# Side-chain variants of an antibody Fv against Cas2

Our target is the putative CRISPR-associated protein Cas2 from Rhodospirillales.

Target sequence: MIVICLSDTADRFHGFLRSVMLNVHPGVYVSMDLDKGSRERIWDILTRWWEAEPRGMVLMIHRDTRKSMDLDLRSLGAPKRTIVDYDDHYALRRKATE

Starting Fv, numbered sequentially along each chain: VH: QITLKESGPTLVKPTQTLTLTCTVSGFSLTSFMVHWIRQPPGKALEWLGVIYVSGLTYYNAAFMSRLTITKDNSKNQVVLTMNNMDPVDTATYYCARPGRYLFGFAYWGQGTLVTVSS VL: DIQMTQSPSSLSASVGDRVTITCKASQDIIFFVAWYQQKPGKAPKLLIYDATSLHTGVPDRFSGSGYGTDFTFTISSLQPEDIATYFCQQDLFYPLTFGQGTKLEIK

The two are predicted to dock like this:
Amino acid sequence: MIVICLSDTADRFHGFLRSVMLNVHPGVYVSMDLDKGSRERIWDILTRWWEAEPRGMVLMIHRDTRKSMDLDLRSLGAPKRTIVDYDDHYALRRKATE
Amino acid sequence: QITLKESGPTLVKPTQTLTLTCTVSGFSLTSFMVHWIRQPPGKALEWLGVIYVSGLTYYNAAFMSRLTITKDNSKNQVVLTMNNMDPVDTATYYCARPGRYLFGFAYWGQGTLVTVSS
Amino acid sequence: DIQMTQSPSSLSASVGDRVTITCKASQDIIFFVAWYQQKPGKAPKLLIYDATSLHTGVPDRFSGSGYGTDFTFTISSLQPEDIATYFCQQDLFYPLTFGQGTKLEIK
Repeated sequence: MIVICLSDTADRFHGFLRSVMLNVHPGVYVSMDLDKGSRERIWDILTRWWEAEPRGMVLMIHRDTRKSMDLDLRSLGAPKRTIVDYDDHYALRRKATE
Repeated sequence: QITLKESGPTLVKPTQTLTLTCTVSGFSLTSFMVHWIRQPPGKALEWLGVIYVSGLTYYNAAFMSRLTITKDNSKNQVVLTMNNMDPVDTATYYCARPGRYLFGFAYWGQGTLVTVSS
Repeated sequence: DIQMTQSPSSLSASVGDRVTITCKASQDIIFFVAWYQQKPGKAPKLLIYDATSLHTGVPDRFSGSGYGTDFTFTISSLQPEDIATYFCQQDLFYPLTFGQGTKLEIK
């Protein structure tokens, strides 16, 4: 499962994601069927668009068994965050260097 | 000036391993991915695979059992290794790079013809 | 894998003619199409990316259109230096795939 959240990005980000993912809420896109290669290709497209015209924020959440909760987070335009285990609760933490 | 240049053997015998080196200039392998693409004589281009800035690789499933792409960022080199070569693998081999903000292959090496025969 | 079916496979035209080449994708690729020119013994040269955008330094007689599965490449007024083979390519999903090419000749 892959989740991508857009905030205040250009309209072409939304148009692109609606073509390859399910729009489940304004600015929130989900896919159960995209493989790892397709995920990386989608992230590459979003990254290059964002770098050409930096605006808004992009968050991608996908399954990664090497990470806490089997999740990995990537972002553009926002501080990178990690999931940490904290006394039987999960929390988000900003990376110290990024 | 951005350049890519393929180098390696031009003649390989069946069952041998092909090793080609793409030497890049005018950009850093820490900033851009590099693709390998081949063209059999008189036929369509075939995408072989890509190596990302991170070192992550993706291969065309048709070749992935015998294909390896590696790189050395400090030497500006991307290396294609293809095992168990066959006469049908005779082709011109290219390395190519996308543009900074566009999705076509803006930069190509000149290509190297690799002939596979006894 | 996404198949790119290009038509026609060869084309003969006179200088000044309008030339049209089509490419059909086996599934929706939005606008992630590139068009290349290739002359004998040379690497492909990018002409158009994102279906419609002209690459830097490419003459404006070249254009592209299309969305979804059906894409068109046009030379508005054919020049002698345009003798080449032309390829479409989908650039959305791996493996990246190419059309079989259209060989363009001058009458």

Every structure and outcome we discuss is a computed prediction, and none has been measured in the laboratory.

## Trial 1: VL F93I

Following VL F93I, predicted binding to the target is sharply reduced. In the parent, meaning our best design so far, VL Phe93 sits in CDR-L3 and rests against target Ser38. Isoleucine is also hydrophobic, but it trades a flat ring for a shorter, branched shape, and the Fv can no longer be placed reliably on the target. Hydrophobicity alone seems insufficient here, and phenylalanine stays.

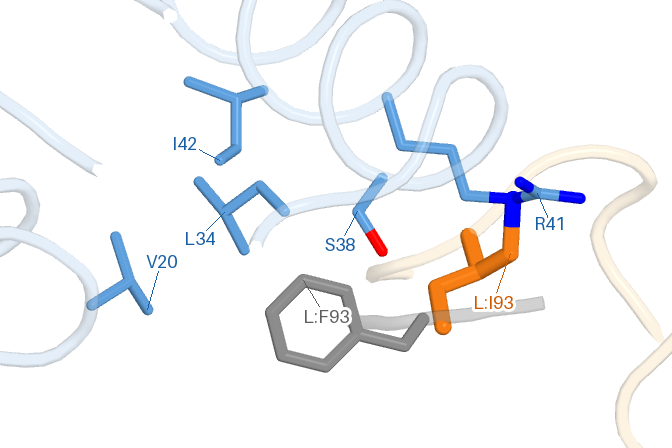
VL F93I is shown with the old side chain in gray, the new one in orange, and target Val20, Leu34, Ser38, Arg41 and Ile42 in blue. Each close-up shows one of several predicted models, with close polar atoms joined by dashes; a bond that most other predictions lack is treated as absent in the text.

## Trial 2: VH Y101L

When VH Y101L is introduced into the parent, predicted binding declines. VH Tyr101, in CDR-H3, lies against Glu51 and Ala52 on a helical part of the target. With leucine the complex is too uncertain for us to read new contacts. A broad ring may cover this patch better than leucine can, and we keep the tyrosine.

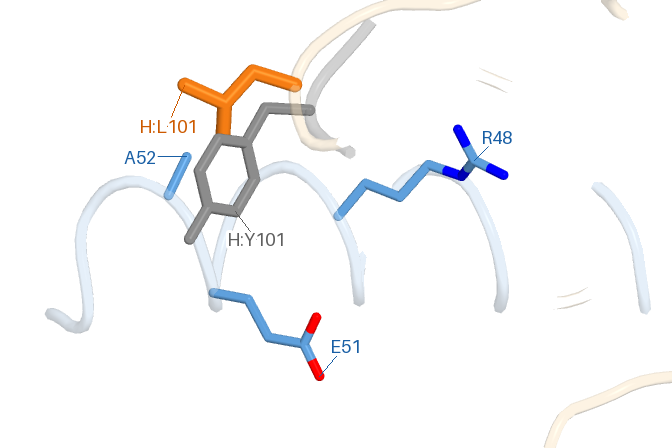
VH Y101L appears beside target Arg48, Glu51 and Ala52.

## Trial 3: VL L92D

Modelled binding with VL L92D worsens greatly. VL Leu92, in CDR-L3, makes a hydrophobic contact with target Phe16, while the aspartate variant has no dependable binding geometry. A carboxylate is costly to pull out of water, and a phenyl ring probably offers it little in return. The parent is unchanged.

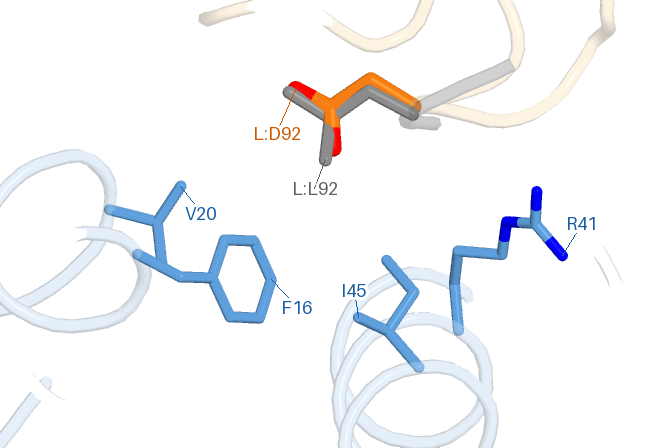
VL L92D is overlaid on the parent's pose, with target Phe16, Val20, Arg41 and Ile45.

## Trial 4: VH F103R

Here's what VH F103R does to this binder: it lowers predicted affinity. VH Phe103, in CDR-H3, nestles against target Ile45, Arg48 and Trp49. With arginine, it is unclear how the Fv would sit. We can infer that losing the ring and bringing a positive charge toward target Arg48 are both unfavorable. Phenylalanine remains.

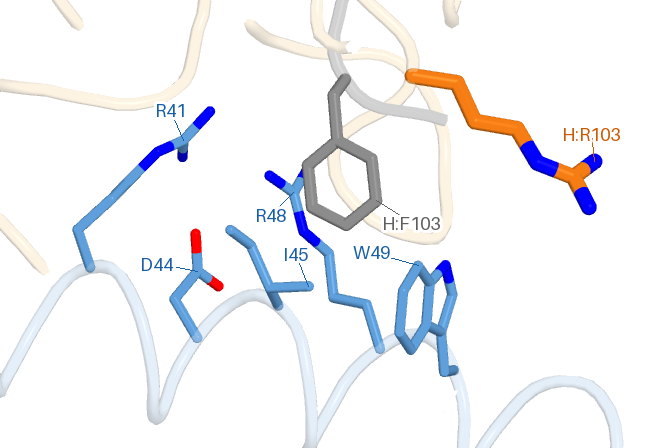
VH F103R is superimposed on the parent's pose near target Arg41, Asp44, Ile45, Arg48 and Trp49.

## Trial 5: VL L92N

Following VL L92N, computed binding is greatly reduced. Where VL Leu92 meets target Phe16 in the parent, we now have a polar amide and no trustworthy arrangement of the complex. Asparagine is neutral, so charge is unlikely to be the whole explanation for the aspartate result. Both mutations remove nonpolar surface, and leucine stays.

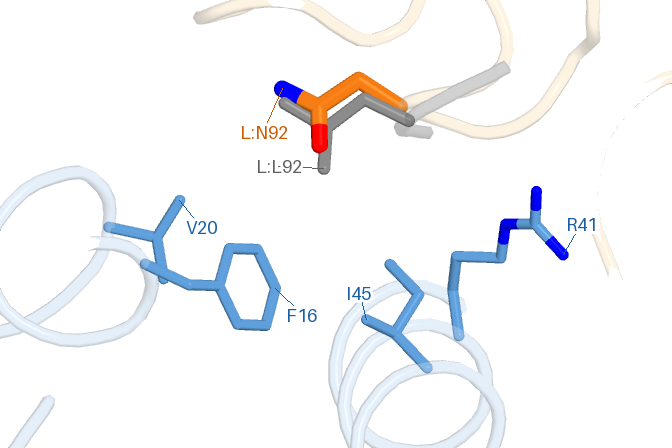
VL L92N is laid onto the parent's pose beside target Phe16, Val20, Arg41 and Ile45.

## Trial 6: VH F103W

When VH F103W goes into the parent, modelled binding declines. Tryptophan preserves the aromatic character that VH Phe103 presents to target Ile45, Arg48 and Trp49, yet the variant finds no well-defined placement. Its larger double ring may fit poorly among those side chains, although we have no contacts to confirm that. We continue with phenylalanine.

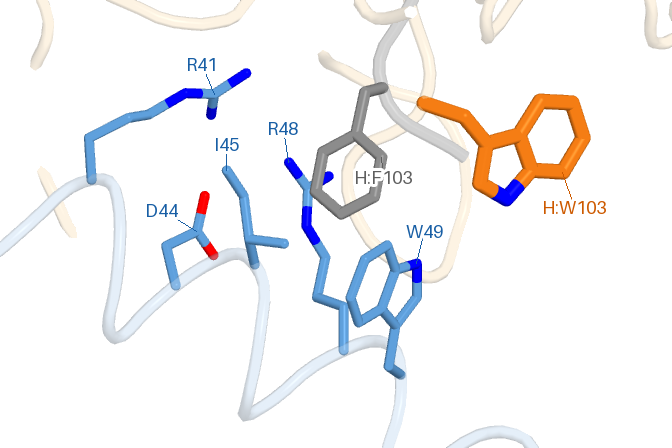
VH F103W is mapped onto the parent's pose among target Arg41, Asp44, Ile45, Arg48 and Trp49.

## Trial 7: VL L92P

Predicted binding with VL L92P worsens severely. The parent's VL Leu92 reaches target Phe16, whereas proline leaves the docking unresolved. Proline is nonpolar, but its side chain curls back onto the backbone and restricts it. It could both fall short of the target ring and distort CDR-L3. The mutation is dropped.

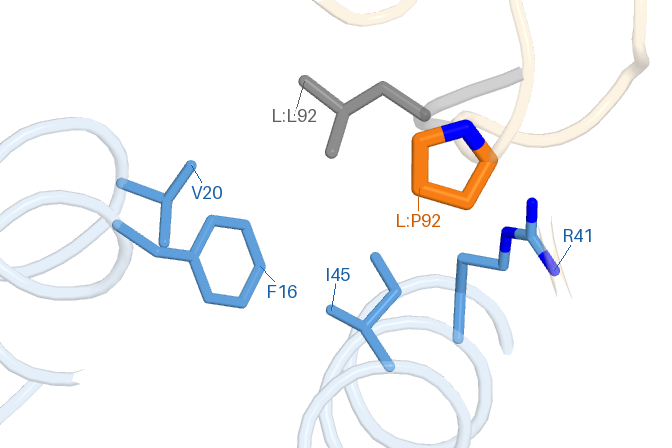
VL L92P is overlaid on the parent's pose next to target Phe16, Val20, Arg41 and Ile45.

## Trial 8: VL I30L

Here's what VL I30L does: it keeps predicted affinity about the same. VL Ile30, in CDR-L1, touches target Phe16 and Ser19, and leucine touches the same residues. These side chains are isomers, so the position appears to tolerate a shift in branching when size and hydrophobicity are preserved. With no clear gain, the parent keeps isoleucine.

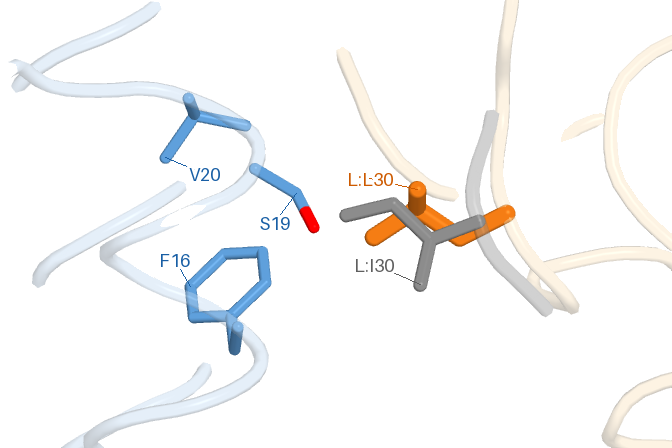
VL I30L is shown with target Phe16, Ser19 and Val20.

## Trial 9: VH Y58F

Following VH Y58F, predicted binding is greatly enhanced. VH Tyr58, in CDR-H2, lies against target Lys36 and Gly37. Phenylalanine keeps those contacts and adds target Glu40, while nearby VH Leu56 gains contact with target Lys36.

Notice that the only chemical difference is a hydroxyl group. The tyrosine shows no hydrogen bond to the target, so removing that group may spare a desolvation cost and let the ring settle more closely against the helix. This variant becomes the parent.

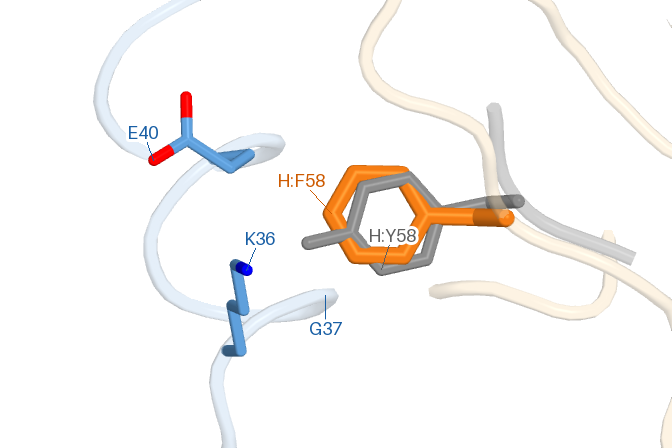
VH Y58F appears with target Lys36, Gly37 and Glu40.

## Trial 10: VH P98E

When VH P98E is introduced into this parent, computed binding improves. VH Pro98, in CDR-H3, simply leans on target Arg48. Glutamate retains that contact and forms salt bridges with target Arg41 and Arg48. Next door, VH Gly99 gains a backbone hydrogen bond to target Arg48.

There are costs. The new carboxylate lies near the like charge of target Asp44, and target Arg41 loses its salt bridge with VL Asp91 and a backbone hydrogen bond with VL Leu92. The new pairing with the arginines apparently outweighs these, and we carry VH Y58F+P98E forward.

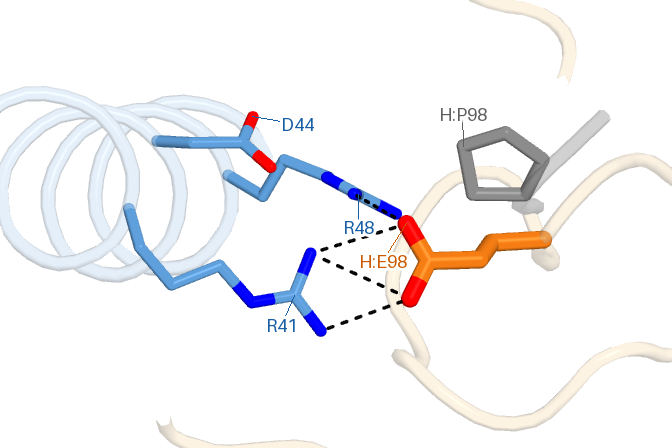
VH P98E is shown among target Arg41, Asp44 and Arg48.

## Trial 11: VL F93E

Modelled binding with VL F93E worsens sharply. In the current parent, VL Phe93 contacts target Val20, Leu34, Ser38 and Ile42, a mostly hydrophobic patch. Glutamate yields no reliable complex, plausibly because this patch cannot compensate for burying a charge. Since isoleucine also does badly, the ring's size and shape probably matter as well. Phenylalanine is retained.

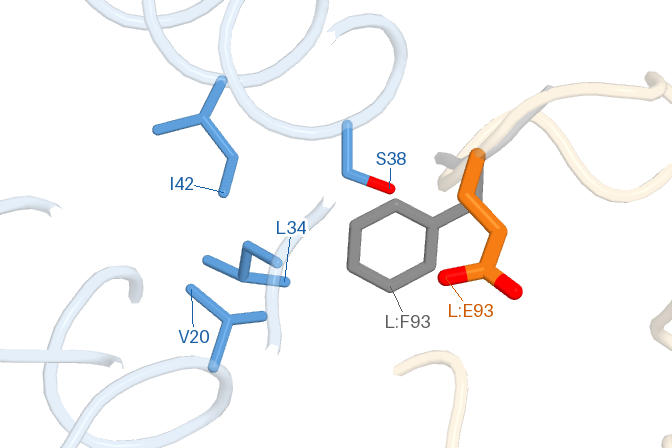
VL F93E is superimposed on the parent's pose, with target Val20, Leu34, Ser38 and Ile42.

## Trial 12: VH F103R in the VH Y58F+P98E parent

Here's what VH F103R does in this background: it lowers predicted affinity by a large margin. VH Phe103 now lies against target Asp44, Ile45 and Arg48, but arginine makes no persistent contact with the target. VH Glu98 also loses its salt bridge and packing with target Arg48.

Elsewhere, VH Tyr52 and VH Leu102 pick up contact with target Asp44, including a hydrogen bond from the tyrosine, and VH Glu98 is no longer close to that acid. Those changes do not appear to make up for the disruption around target Arg48. The parent stands.

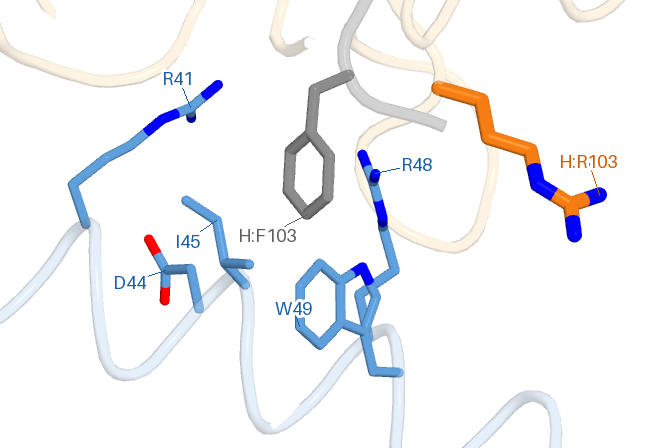
VH F103R appears with target Arg41, Asp44, Ile45, Arg48 and Trp49.

## Trial 13: VL D91T

Following VL D91T, predicted binding is enhanced. VL Asp91, in CDR-L3, makes a backbone hydrogen bond to target Arg41, and threonine does the same, so the contacts alone don't explain the gain. Recall, though, that the aspartate has had no salt bridge since VH Glu98 arrived. A neutral side chain may remove a charge that has become redundant near the same arginine. VL D91T joins the parent.

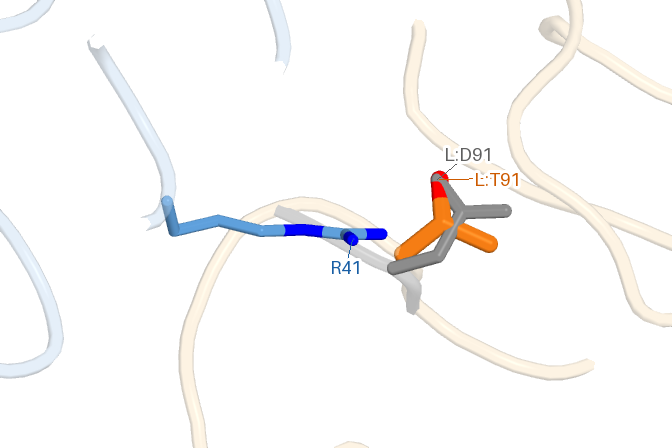
VL D91T is shown beside target Arg41.

## Trial 14: VL L92V

When VL L92V is introduced into the parent, modelled binding declines. Valine still touches target Phe16, as leucine does. However, neighboring VL Phe93 loses contact with target Ser38 and Ile42, while VH Phe103 gains contact with target Trp49. The shorter, beta-branched side chain may shift CDR-L3 enough to loosen the adjacent ring. Leucine stays, apparently suited by its shape as well as its hydrophobicity.

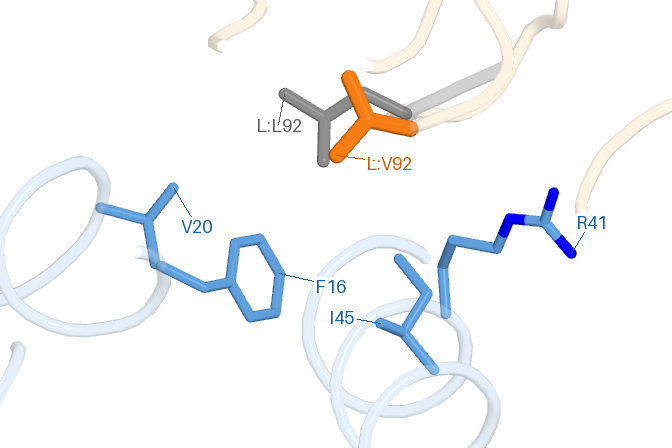
VL L92V appears near target Phe16, Val20, Arg41 and Ile45.

## Trial 15: VH F58E

Computed binding with VH F58E worsens greatly. VH Phe58 covers target Lys36, Gly37 and Glu40. Glutamate keeps the glycine contact and forms a salt bridge with the lysine, but gives up target Glu40. VH Leu56 also loses its contacts with target Lys36 and Glu40. A salt bridge seems a poor exchange for CDR-H2 packing, which reminds us that charged residues also offer nonpolar stems to pack against. We keep phenylalanine.

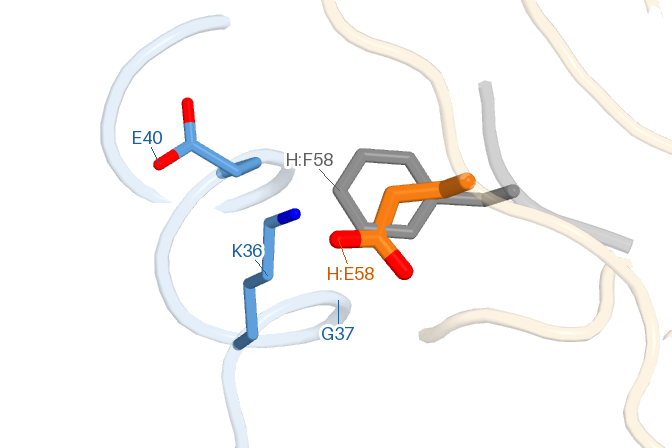
VH F58E is shown alongside target Lys36, Gly37 and Glu40.

## Trial 16: VL Y94T

Here's what VL Y94T does to this binder: it lowers expected affinity. VL Tyr94, in CDR-L3, spans target Gly37 and Arg41, whereas threonine reaches only the glycine. VH Leu56 also loses target Lys36, and VL Phe93 loses target Ser38 and Ile42. The tyrosine may therefore both cover the arginine and help seat the surrounding loops. It remains in the parent.

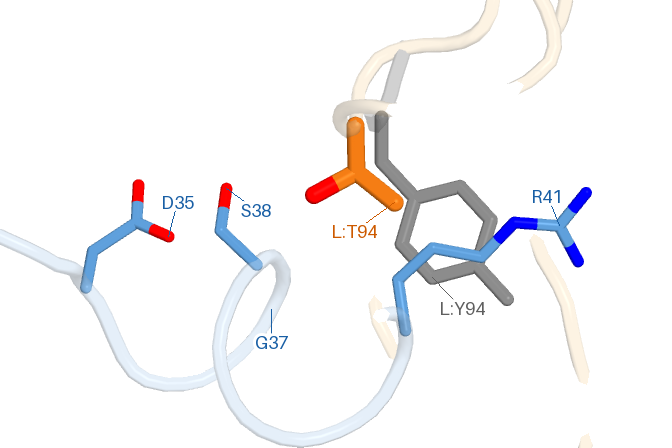
VL Y94T appears with target Asp35, Gly37, Ser38 and Arg41.

## Trial 17: VH F103Y

Following VH F103Y, predicted binding is reduced. In this parent, VH Phe103 rests on target Ile45 and Arg48. Tyrosine keeps both, extends to target Arg41 and Asp44, and forms hydrogen bonds to target Arg48 and the backbone of target Asp44 and Ile45. These added contacts don't account for the decline. Perhaps accommodating the hydroxyl costs more than its bonds return. Phenylalanine stays.

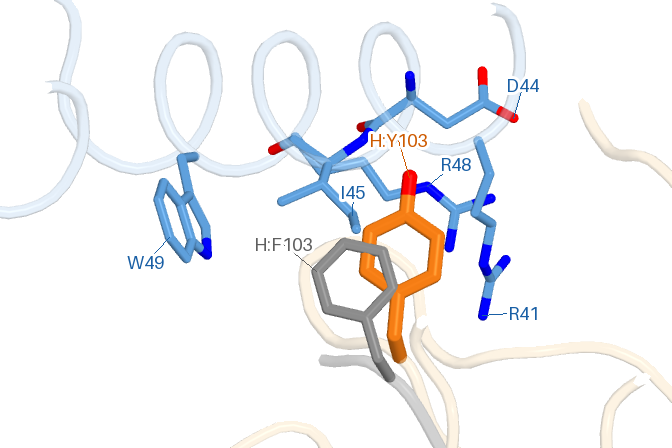
VH F103Y is shown among target Arg41, Asp44, Ile45, Arg48 and Trp49.

## VH Y58F+P98E with VL D91T

The best design of the series combines VH Y58F+P98E with VL D91T. It is predicted to bind far better than the starting Fv, and its interface is modelled with confidence.

Final Fv: VH: QITLKESGPTLVKPTQTLTLTCTVSGFSLTSFMVHWIRQPPGKALEWLGVIYVSGLTFYNAAFMSRLTITKDNSKNQVVLTMNNMDPVDTATYYCAREGRYLFGFAYWGQGTLVTVSS VL: DIQMTQSPSSLSASVGDRVTITCKASQDIIFFVAWYQQKPGKAPKLLIYDATSLHTGVPDRFSGSGYGTDFTFTISSLQPEDIATYFCQQTLFYPLTFGQGTKLEIK

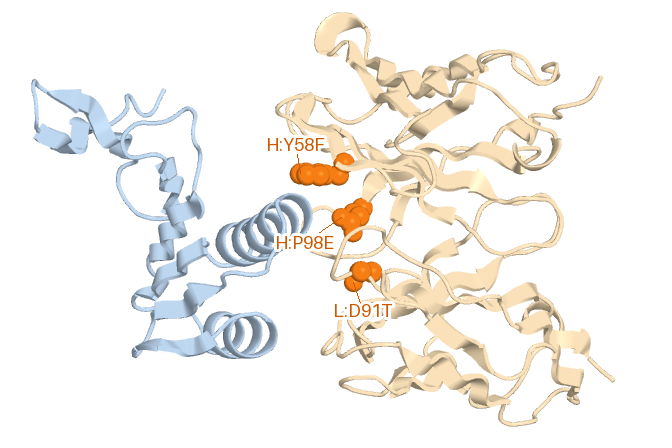
The whole final complex is shown with the target in pale blue, the binder in pale orange, and side chains that differ from the start as orange spheres.

So what does this target want from a binder? The predictions favor well-fitted rings against its largely helical surface. Phenylalanine is preferred at VH 58, over target Lys36, Gly37 and Glu40, and at VH 103, against target Ile45 and Arg48. It is also preferred at VL 93, against target Val20, Ser38 and Ile42. Tyrosines at VH 101 and VL 94 do better than the smaller replacements tried.

Around target Phe16, the predictions favor leucine at VL 92 and accept either isoleucine or leucine at VL 30. VL Phe31 and VL Phe32 add aromatic contact with target Trp49, though neither is varied here. For target Arg41 and Arg48, the favored arrangement is glutamate at VH 98 with neutral threonine at VL 91, supported by backbone hydrogen bonds.

The predictions argue against polar residues, proline or valine at VL 92, against isoleucine at VL 93, and against replacing the rings at VH 58, VH 103 or VL 93 with the charged residues tried. Even among aromatics they are selective, disfavoring tyrosine at VH 58 and both tyrosine and tryptophan at VH 103. At these positions, a close nonpolar fit appears to be worth more than an added hydrogen bond or salt bridge.